# Substitutions in a minibinder against a Vibrio mangrovi GIY-YIG domain-containing protein

Target sequence: MEMNKFDFMVNGAEISSPSPAIYCLVSMNPRCIYIGQTNSKLGVLGRFSQHLSETSSNTFKQRIRTLFNYDEYTYDSIHGTYFSLPNRECFTSSASDYREAIEGLVQSELISIAAQKKFIVVSRVSKNRLCEQSEIKTLSQAVVEKFGKFLRCF

Starting binder: SLSLLDKATELLLENISEIKKAEKEFVKANKKDKDIKVDLEGRRDKDGKVKLKIDFKSKKGVRTLNFSKN

Predicted structure:
Amino acid sequence: MEMNKFDFMVNGAEISSPSPAIYCLVSMNPRCIYIGQTNSKLGVLGRFSQHLSETSSNTFKQRIRTLFNYDEYTYDSIHGTYFSLPNRECFTSSASDYREAIEGLVQSELISIAAQKKFIVVSRVSKNRLCEQSEIKTLSQAVVEKFGKFLRCF
Amino acid sequence: SLSLLDKATELLLENISEIKKAEKEFVKANKKDKDIKVDLEGRRDKDGKVKLKIDFKSKKGVRTLNFSKN
């Protein structure tokens, strides 16, 4: 069945500005969340649009399709938020290892919070050694606080 | 044929410069409000035309952008 309407809401401002970020996408049907990272020049909005499309970059849809054995999946509604990382080379680098360290810690820490709201975290990255750095832990805790508050609204 | 989501994504990217400008202006006009939100709504009308509506919302008001394509 082809969708004739969608709603997509983002909590936050400056979503089109280029900056490194961690982001959270929420699907209500099924109840799933996707935690990701980006340094897109089109900002978080650019990455969100990729998730909405039918390109190979639509990783959230792919994870939902795989987890629930769907041939096709389209969102009923989707919500999003983000956390801007410091605009420094380690966070803006194409290598992405600093962003992925934060992404991985946030994914792990949000599992229990998401489960309280009956959400499944469908994104996971392998942890790397940068997860042990104090700045990475501090930033990850700030992200978890923001995304935890966001998830409690559902 | 392209889905609603694919066509809405094309509209968003084709108009990204106007969207960025509107967002910057809205944030500047509403910098005291910490709860700014952005709503995107896409729909296909009876003629198959895709419309994308973007609302920038604050406690003080709403700024709306509308785009469309066949």
């Amino acid at each position: 069945m082809e969708m004739n309407k969608f709603d997509f809401m983002v909590n936050g401002a400056e979503i089109s500005s280029p900056s490194p970020a961690i982001y959270c996408l929420v699907s209500m049907n099924p109840r799933c969340i996707y935690i990701g990272q980006t340094n897109s020049k089109l900002g978080v909005l650019g990455r969100f649009s990729q998730h909405l499309s039918e390109t190979s970059s639509n990783t959230f849809k792919q994870r939902i399709r795989t987890l629930f054995n769907y041939d096709e999946y389209t969102y009923d509604s989707i919500h999003g938020t983000y956390f801007s990382l410091p605009n420094r080379e380690c966070f803006t680098s194409s290598a992405s290892d600093y962003r992925e360290a934060i992404e991985g810690l946030v994914q792990s820490e949000l599992i229990s919070i998401a489960a309280q709201k009956k959400f499944i975290v469908v994104s996971r990255v392998s942890k790397n050694r940068l997860c042990e750095q104090s700045e990475i832990k501090t930033l990850s805790q700030a992200v978890v606080e923001k995304f935890g508050k966001f998830l409690r609204c559902f | 044929s392209l889905s609603l989501l694919d066509k809405a994504t094309e509209l968003l990217l084709e108009n990204i410069s106007e969207i960025k400008k509107a967002e910057k202006e809205f944030v500047k006009a509403n910098k005291k409000d910490k709860d700014i939100k952005v709503d995107l709504e896409g729909r296909r009308d009876k003629d198959g035309k895709v419309k994308l509506k973007i609302d920038f919302k604050s406690k003080k008001g709403v700024r709306t952008l509308n785009f469309s394509k066949n």

The site on this GIY-YIG domain-containing protein centers on an exposed strand, Lys5 to Asn11, which pairs with the binder's first strand. The binder's first helix lies alongside, covering target Phe6, Leu42, Leu45 and Ser49 and reaching the target loops around Ser16 and Glu54. All structures and binding changes here are computational predictions rather than experimental observations.

Each variant carries two substitutions in the incumbent, the best binder so far, so neither substitution can be judged alone.

## The helix start and the paired strand

Variant 1 changes leucine 5 to glycine and aspartate 39 to leucine. Binder Leu5 rests against target Phe6 and Leu52, and binder Asp39 against target Met9. The pair is predicted to strengthen binding greatly and is carried forward. Gly5 only grazes the target, while Leu39 keeps the Met9 contact. Leucine plausibly suits that nonpolar neighbor better, and glycine may relieve crowding.

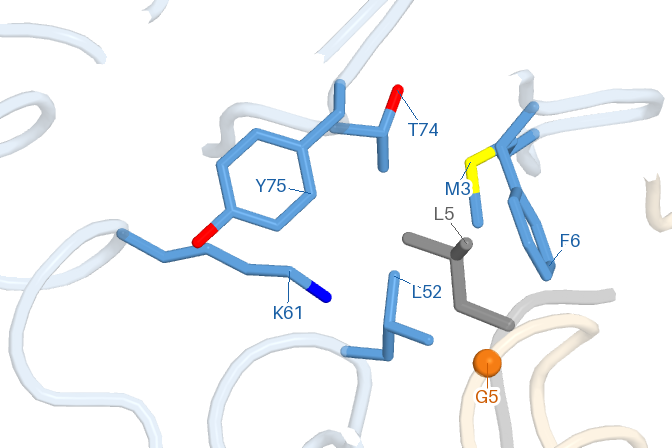
Leucine 5 to glycine near target Met3, Phe6 and Leu52, with the old side chain gray, the new residue orange and the target blue. In every panel, a dashed line is a polar contact in that particular model; the text goes by what most predictions agree on, which may be fewer bonds.

Variant 2 changes valine 38 to isoleucine and arginine 44 to tryptophan. Besides pairing through the backbone, the valine touches target Ile15 and the arginine forms a salt bridge with target Glu2. The result is a much poorer predicted binder. Isoleucine adds contact with target Ala13, and tryptophan trades the salt bridge for packing on target Asn4. The extra bulk may fit badly.

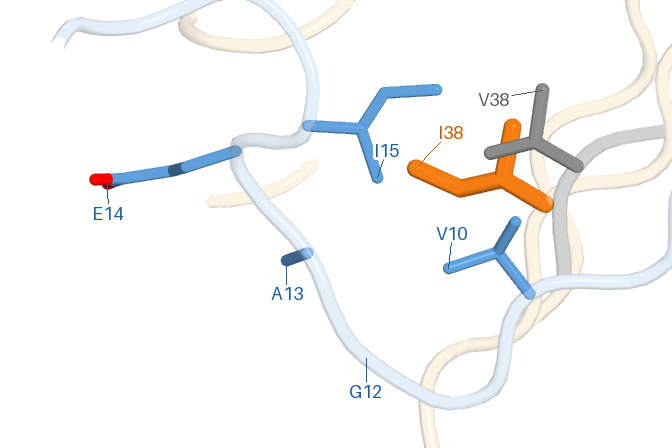
Valine 38 to isoleucine beside target Val10, Ala13 and Ile15.

Variant 3 changes glutamate 41 to glutamine and arginine 44 to methionine. The glutamate lies near the like-charged target Asp7, and the arginine pairs with target Glu2. This is computed to be highly favorable and becomes the incumbent. Glutamine hydrogen-bonds to Asp7, while methionine keeps only the backbone bond to target Asn4. Relief of charge repulsion is a likely contributor, and the salt bridge appears dispensable.

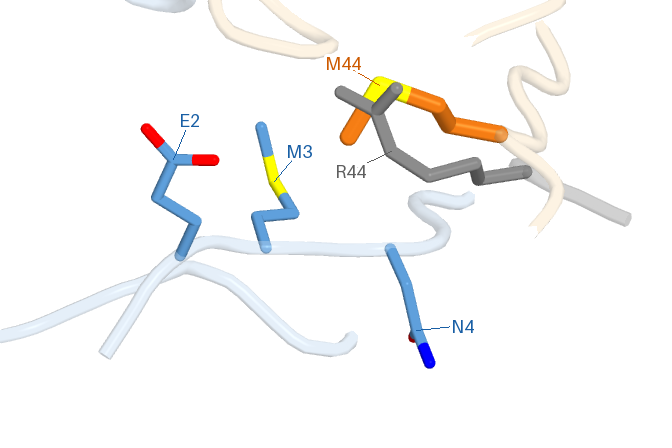
Arginine 44 to methionine beside target Glu2, Met3 and Asn4.

Variant 4 changes leucine 4 to alanine and leucine 40 to valine. The first leucine covers target Met3 through Phe6, and the second sits against target Phe8. The predicted effect is strongly negative. Valine retains the Phe8 contact, but alanine reaches only target Asn4 and Phe6. The shorter side chains probably bury less nonpolar surface.

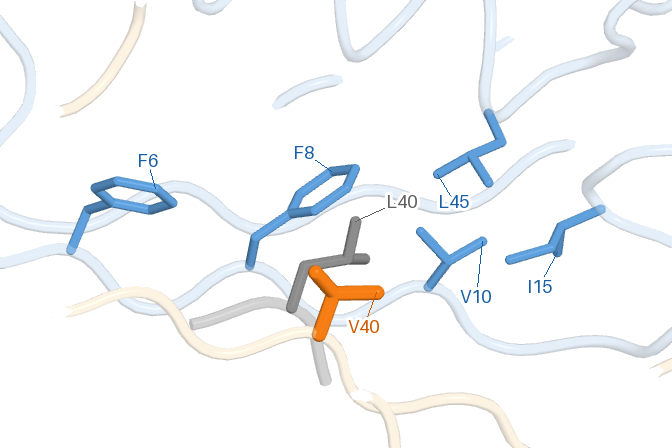
Leucine 40 to valine among target Phe6, Phe8 and Leu45.

## The target loop from Gly12 to Ser17

Variant 5 changes glutamate 23 to glutamine and isoleucine 36 to proline. The glutamate hydrogen-bonds to target Ile15 and Ser16, while the isoleucine touches target Ala13 and makes a backbone bond to target Gly12. Together the substitutions are expected to help binding, and both are kept. Glutamine adds a hydrogen bond to target Ser17 and, along with binder Phe26, now meets Ala13. An amide can both donate and accept hydrogen bonds, which may suit this loop. Proline preserves the old contacts and may stiffen the binder.

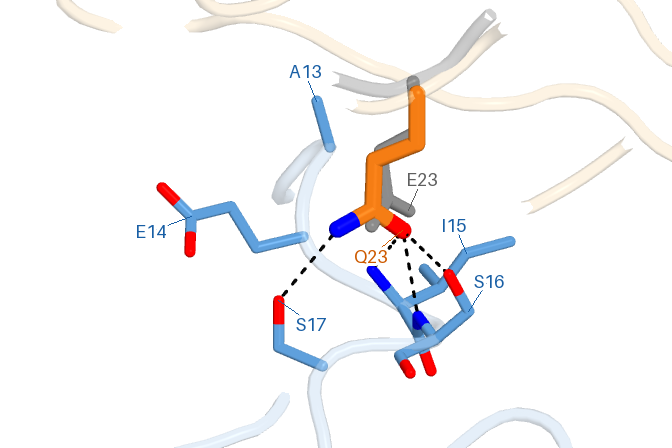
Glutamate 23 to glutamine along target Ala13 through Ser17.

Variant 6 changes isoleucine 16 to valine and valine 38 to serine. The old side chains touch target Leu42 and target Ala13 and Ile15, respectively. Binding is predicted to weaken. The Leu42 contact survives, and serine gains hydrogen bonding to target Gly12 but leaves Ala13. Polar bonding may not repay the lost nonpolar packing.

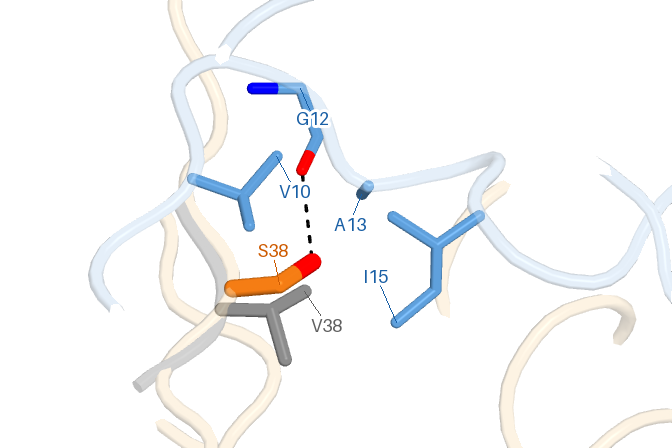
Valine 38 to serine near target Gly12, Ala13 and Ile15.

Variant 7 changes phenylalanine 26 to isoleucine and aspartate 35 to leucine. The ring lies on target Ala13, whereas the aspartate merely brushes target Asn11. This is computed to be very unfavorable. Isoleucine makes no lasting target contact, although leucine reaches target Gly12 and Ala13. Losing the ring's cover, or an aspartate suited to the binder's loop, could be responsible.

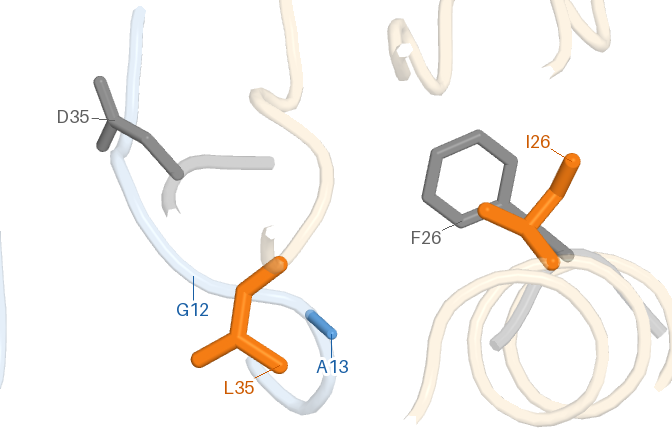
Phenylalanine 26 to isoleucine and aspartate 35 to leucine near target Gly12 and Ala13, with the old binder overlaid on the new pose.

## Around target Phe6, Phe8 and Glu54

Variant 8 changes serine 3 to asparagine and leucine 40 to glutamate. The serine hardly reaches target Glu54, and the leucine pairs with the backbone of target Phe8. The combination is expected to hurt binding badly. Asparagine stays peripheral, glutamate meets target Phe6, and the binder shifts, losing packing on target Ser49. A charge among nonpolar residues is the likely problem.

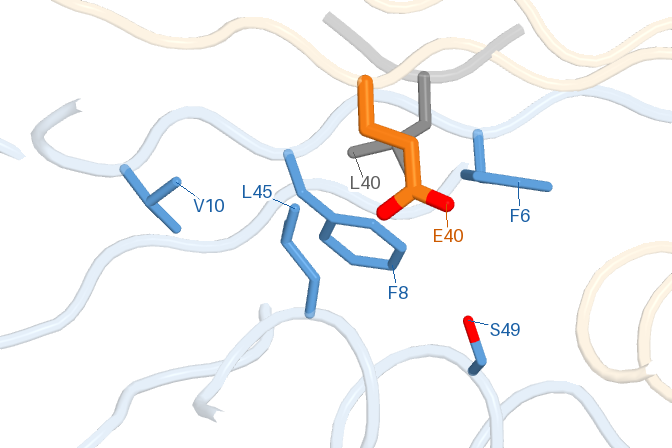
Leucine 40 to glutamate among target Phe6, Phe8, Leu45 and Ser49.

Variant 9 changes lysine 20 to leucine and leucine 40 to isoleucine. The originals hydrogen-bond to the target backbone at Ser16 and Phe8, respectively. It is a poorer predicted binder. Binder Ile40 keeps its backbone bond and packs against Phe8, while binder Leu20 touches Ser16 without bonding. That missing hydrogen bond may be the cost.

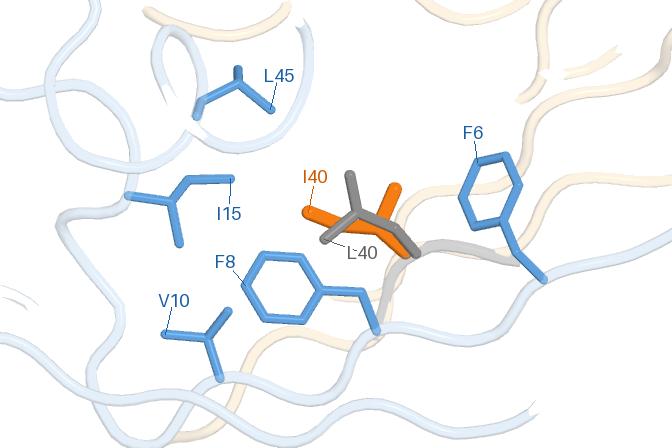
Leucine 40 to isoleucine near target Phe6, Phe8 and Val10.

Variant 10 changes aspartate 6 to leucine and glutamine 41 to methionine. The aspartate hydrogen-bonds to the backbone of target Glu54, and the glutamine to target Asp7. The predicted effect is large and negative. Leucine has no stable contact, and methionine only leans on Asp7. Nonpolar side chains cannot supply either bond, which may account for the drop.

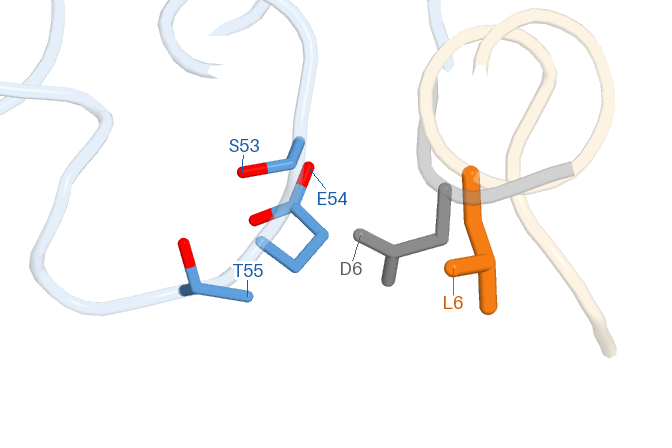
Aspartate 6 to leucine beside target Ser53, Glu54 and Thr55.

Variant 11 changes proline 36 to aspartate and leucine 40 to tyrosine, at positions backbone-paired with target Gly12 and Phe8. This is predicted to weaken binding sharply. Both pairings persist, and tyrosine adds packing on target Phe6, Phe8 and Leu45 plus a hydrogen bond to target Ser49. These gains do not explain the result, though crowding or a looser binder loop might.

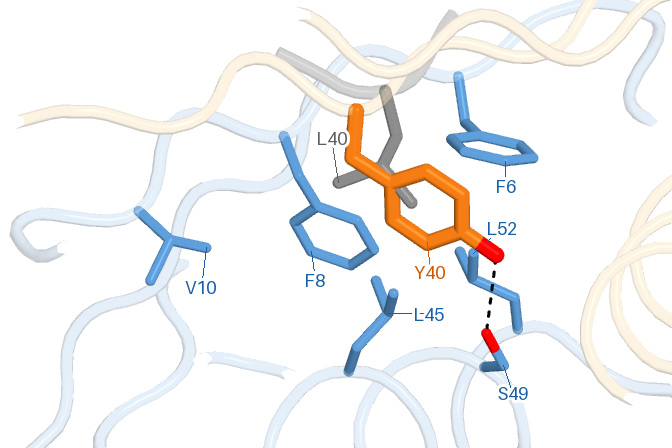
Leucine 40 to tyrosine among target Phe6, Phe8, Leu45 and Ser49.

Variant 12 changes aspartate 6 to lysine and leucine 40 to valine, where the incumbent bonds to the target backbone at Glu54 and Phe8. The pair is computed to be unfavorable. Valine stays paired and touches target Phe6, but lysine finds no steady partner. Both the lost Glu54 bond and the smaller strand side chain could contribute.

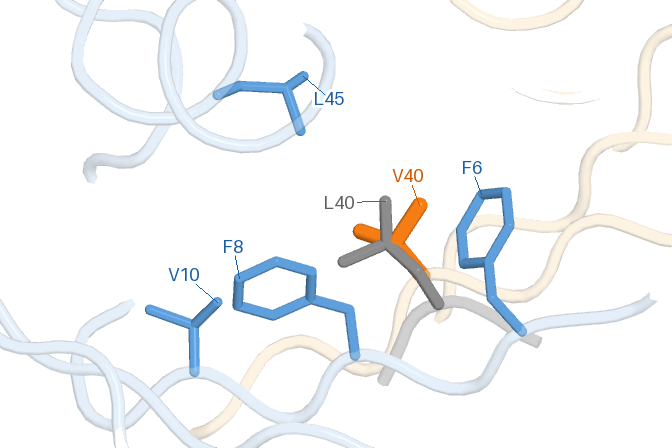
Leucine 40 to valine near target Phe6, Phe8, Val10 and Leu45.

Variant 13 changes glycine 42 to glutamate and arginine 43 to tyrosine. The glycine pairs with target Phe6, and the arginine skims target Asn4 and Lys5. A far poorer predicted binder results. Glutamate adds a backbone bond to Lys5 and tyrosine makes little contact, while the binder helix loses contacts with target Asn4 and Ser49. There may be little room for a side chain at binder position 42.

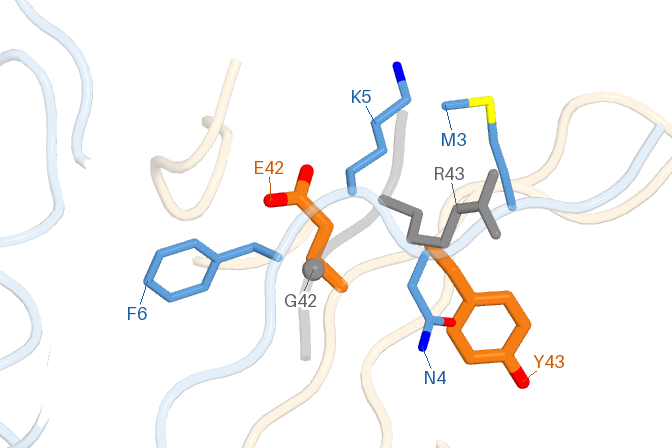
Glycine 42 to glutamate and arginine 43 to tyrosine along target Met3 through Phe6.

## The helix face and its strand neighbors

Variant 14 changes threonine 9 to serine and glutamine 41 to isoleucine. The threonine hydrogen-bonds to the backbone of target Ser49, and the glutamine to target Asp7. Predicted binding is about unchanged, so the incumbent stays. Serine preserves the threonine's contacts. Isoleucine loses the Asp7 bond, but binder Arg43 forms a salt bridge there, perhaps compensating.

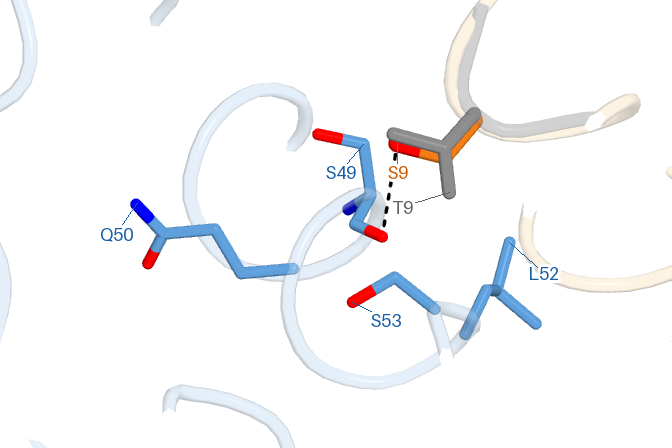
Threonine 9 to serine near target Ser49, Leu52 and Ser53.

Variant 15 changes isoleucine 16 to phenylalanine and leucine 40 to isoleucine. Binder Ile16 touches target Leu42, and binder Leu40 pairs with target Phe8. The predicted effect is roughly neutral, and neither substitution is kept. The ring extends to target Ser16 and Leu45, and the new isoleucine meets target Phe6. Binder Lys20 loses its Ser16 bond, possibly offsetting the added packing.

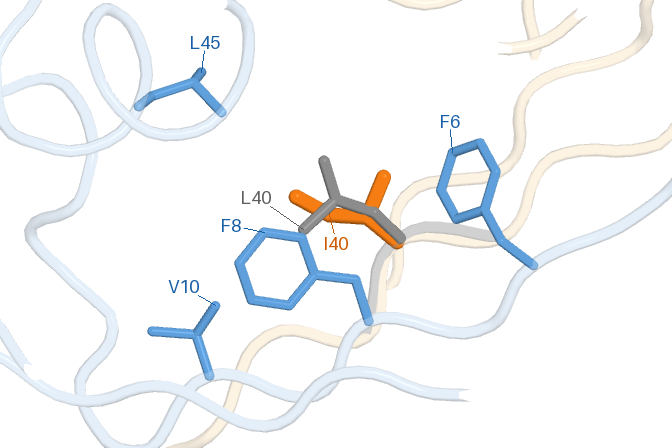
Leucine 40 to isoleucine among target Phe6, Phe8, Val10 and Leu45.

Variant 16 changes glycine 5 to arginine and leucine 40 to glutamate. The glycine scarcely contacts target Leu52 and Ser53, and the leucine pairs with target Phe8. This is expected to hurt binding considerably. Both new side chains touch target Phe6, while binder Thr9 and Leu12 lose hold of target Ser49. As in variant 8, burying a carboxylate is a likely penalty.

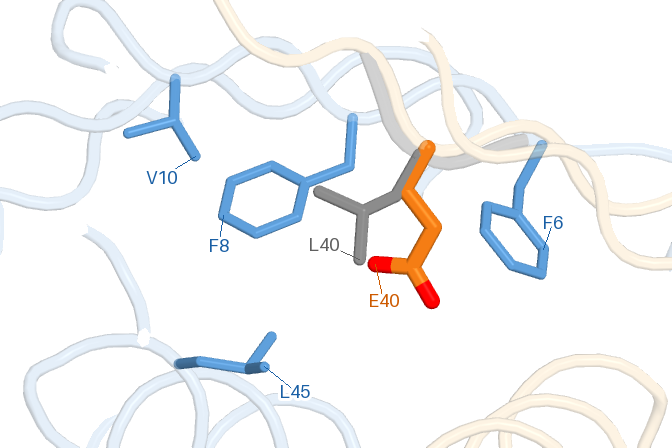
Leucine 40 to glutamate near target Phe6, Phe8, Val10 and Leu45.

Variant 17 changes aspartate 6 to asparagine and valine 27 to alanine. The aspartate bonds to target Glu54, and the valine lightly touches target Ala13 and Glu14. The outcome is computed to be strongly unfavorable. Asparagine keeps the Glu54 contacts and alanine remains marginal, so local contacts offer little explanation. Elsewhere, binder Leu12 leaves target Ser49 and binder Lys20 loses its hydrogen bond, which may reflect a less well seated helix.

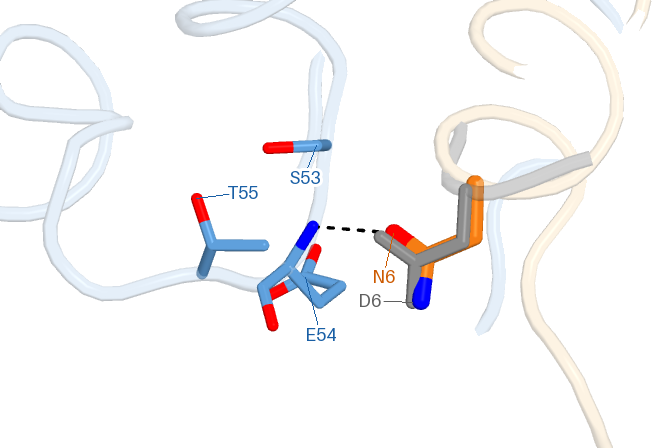
Aspartate 6 to asparagine beside target Ser53, Glu54 and Thr55.

## The whole interface

The best design is variant 5, which includes the substitutions from variants 1 and 3. It is a far better predicted binder than the start, and its interface is modelled with confidence.

Final binder: SLSLGDKATELLLENISEIKKAQKEFVKANKKDKDPKVLLQGRMDKDGKVKLKIDFKSKKGVRTLNFSKN

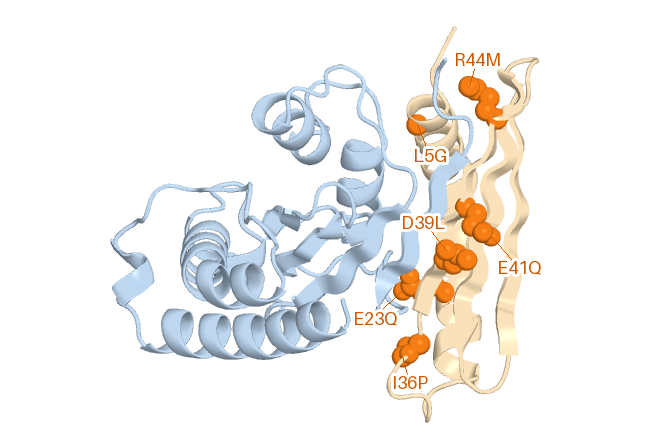
The final complex, with the target pale blue, the binder pale orange and side chains that differ from the start as orange spheres.

The predictions favor a binder whose residues 36 to 44 pair with the target backbone from Gly12 back to Asn4. Along that stretch they favor binder Pro36, moderately sized nonpolar side chains at 38, 39 and 40, an uncharged residue at 41 facing target Asp7, and glycine at 42. Methionine serves at 44 without a salt bridge.

On the binder helix, they favor nonpolar Leu4, Ala8, Leu12 and Ile16 over target Phe6, Leu45 and Leu42, with a small residue at binder position 5 and binder Phe26 against target Ala13. Binder Asp6, Thr9, Lys20 and Gln23 supply hydrogen bonds to the target backbone, and serine appears tolerable at 9.

Because the substitutions come in pairs, what to avoid is an inference too. The predictions disfavor charge or a large ring at binder position 40, and valine there fares poorly in both its variants. They also argue against replacing binder Asp6, Val38 or Gly42, trimming binder Leu4 or Phe26, or keeping an acid opposite target Asp7.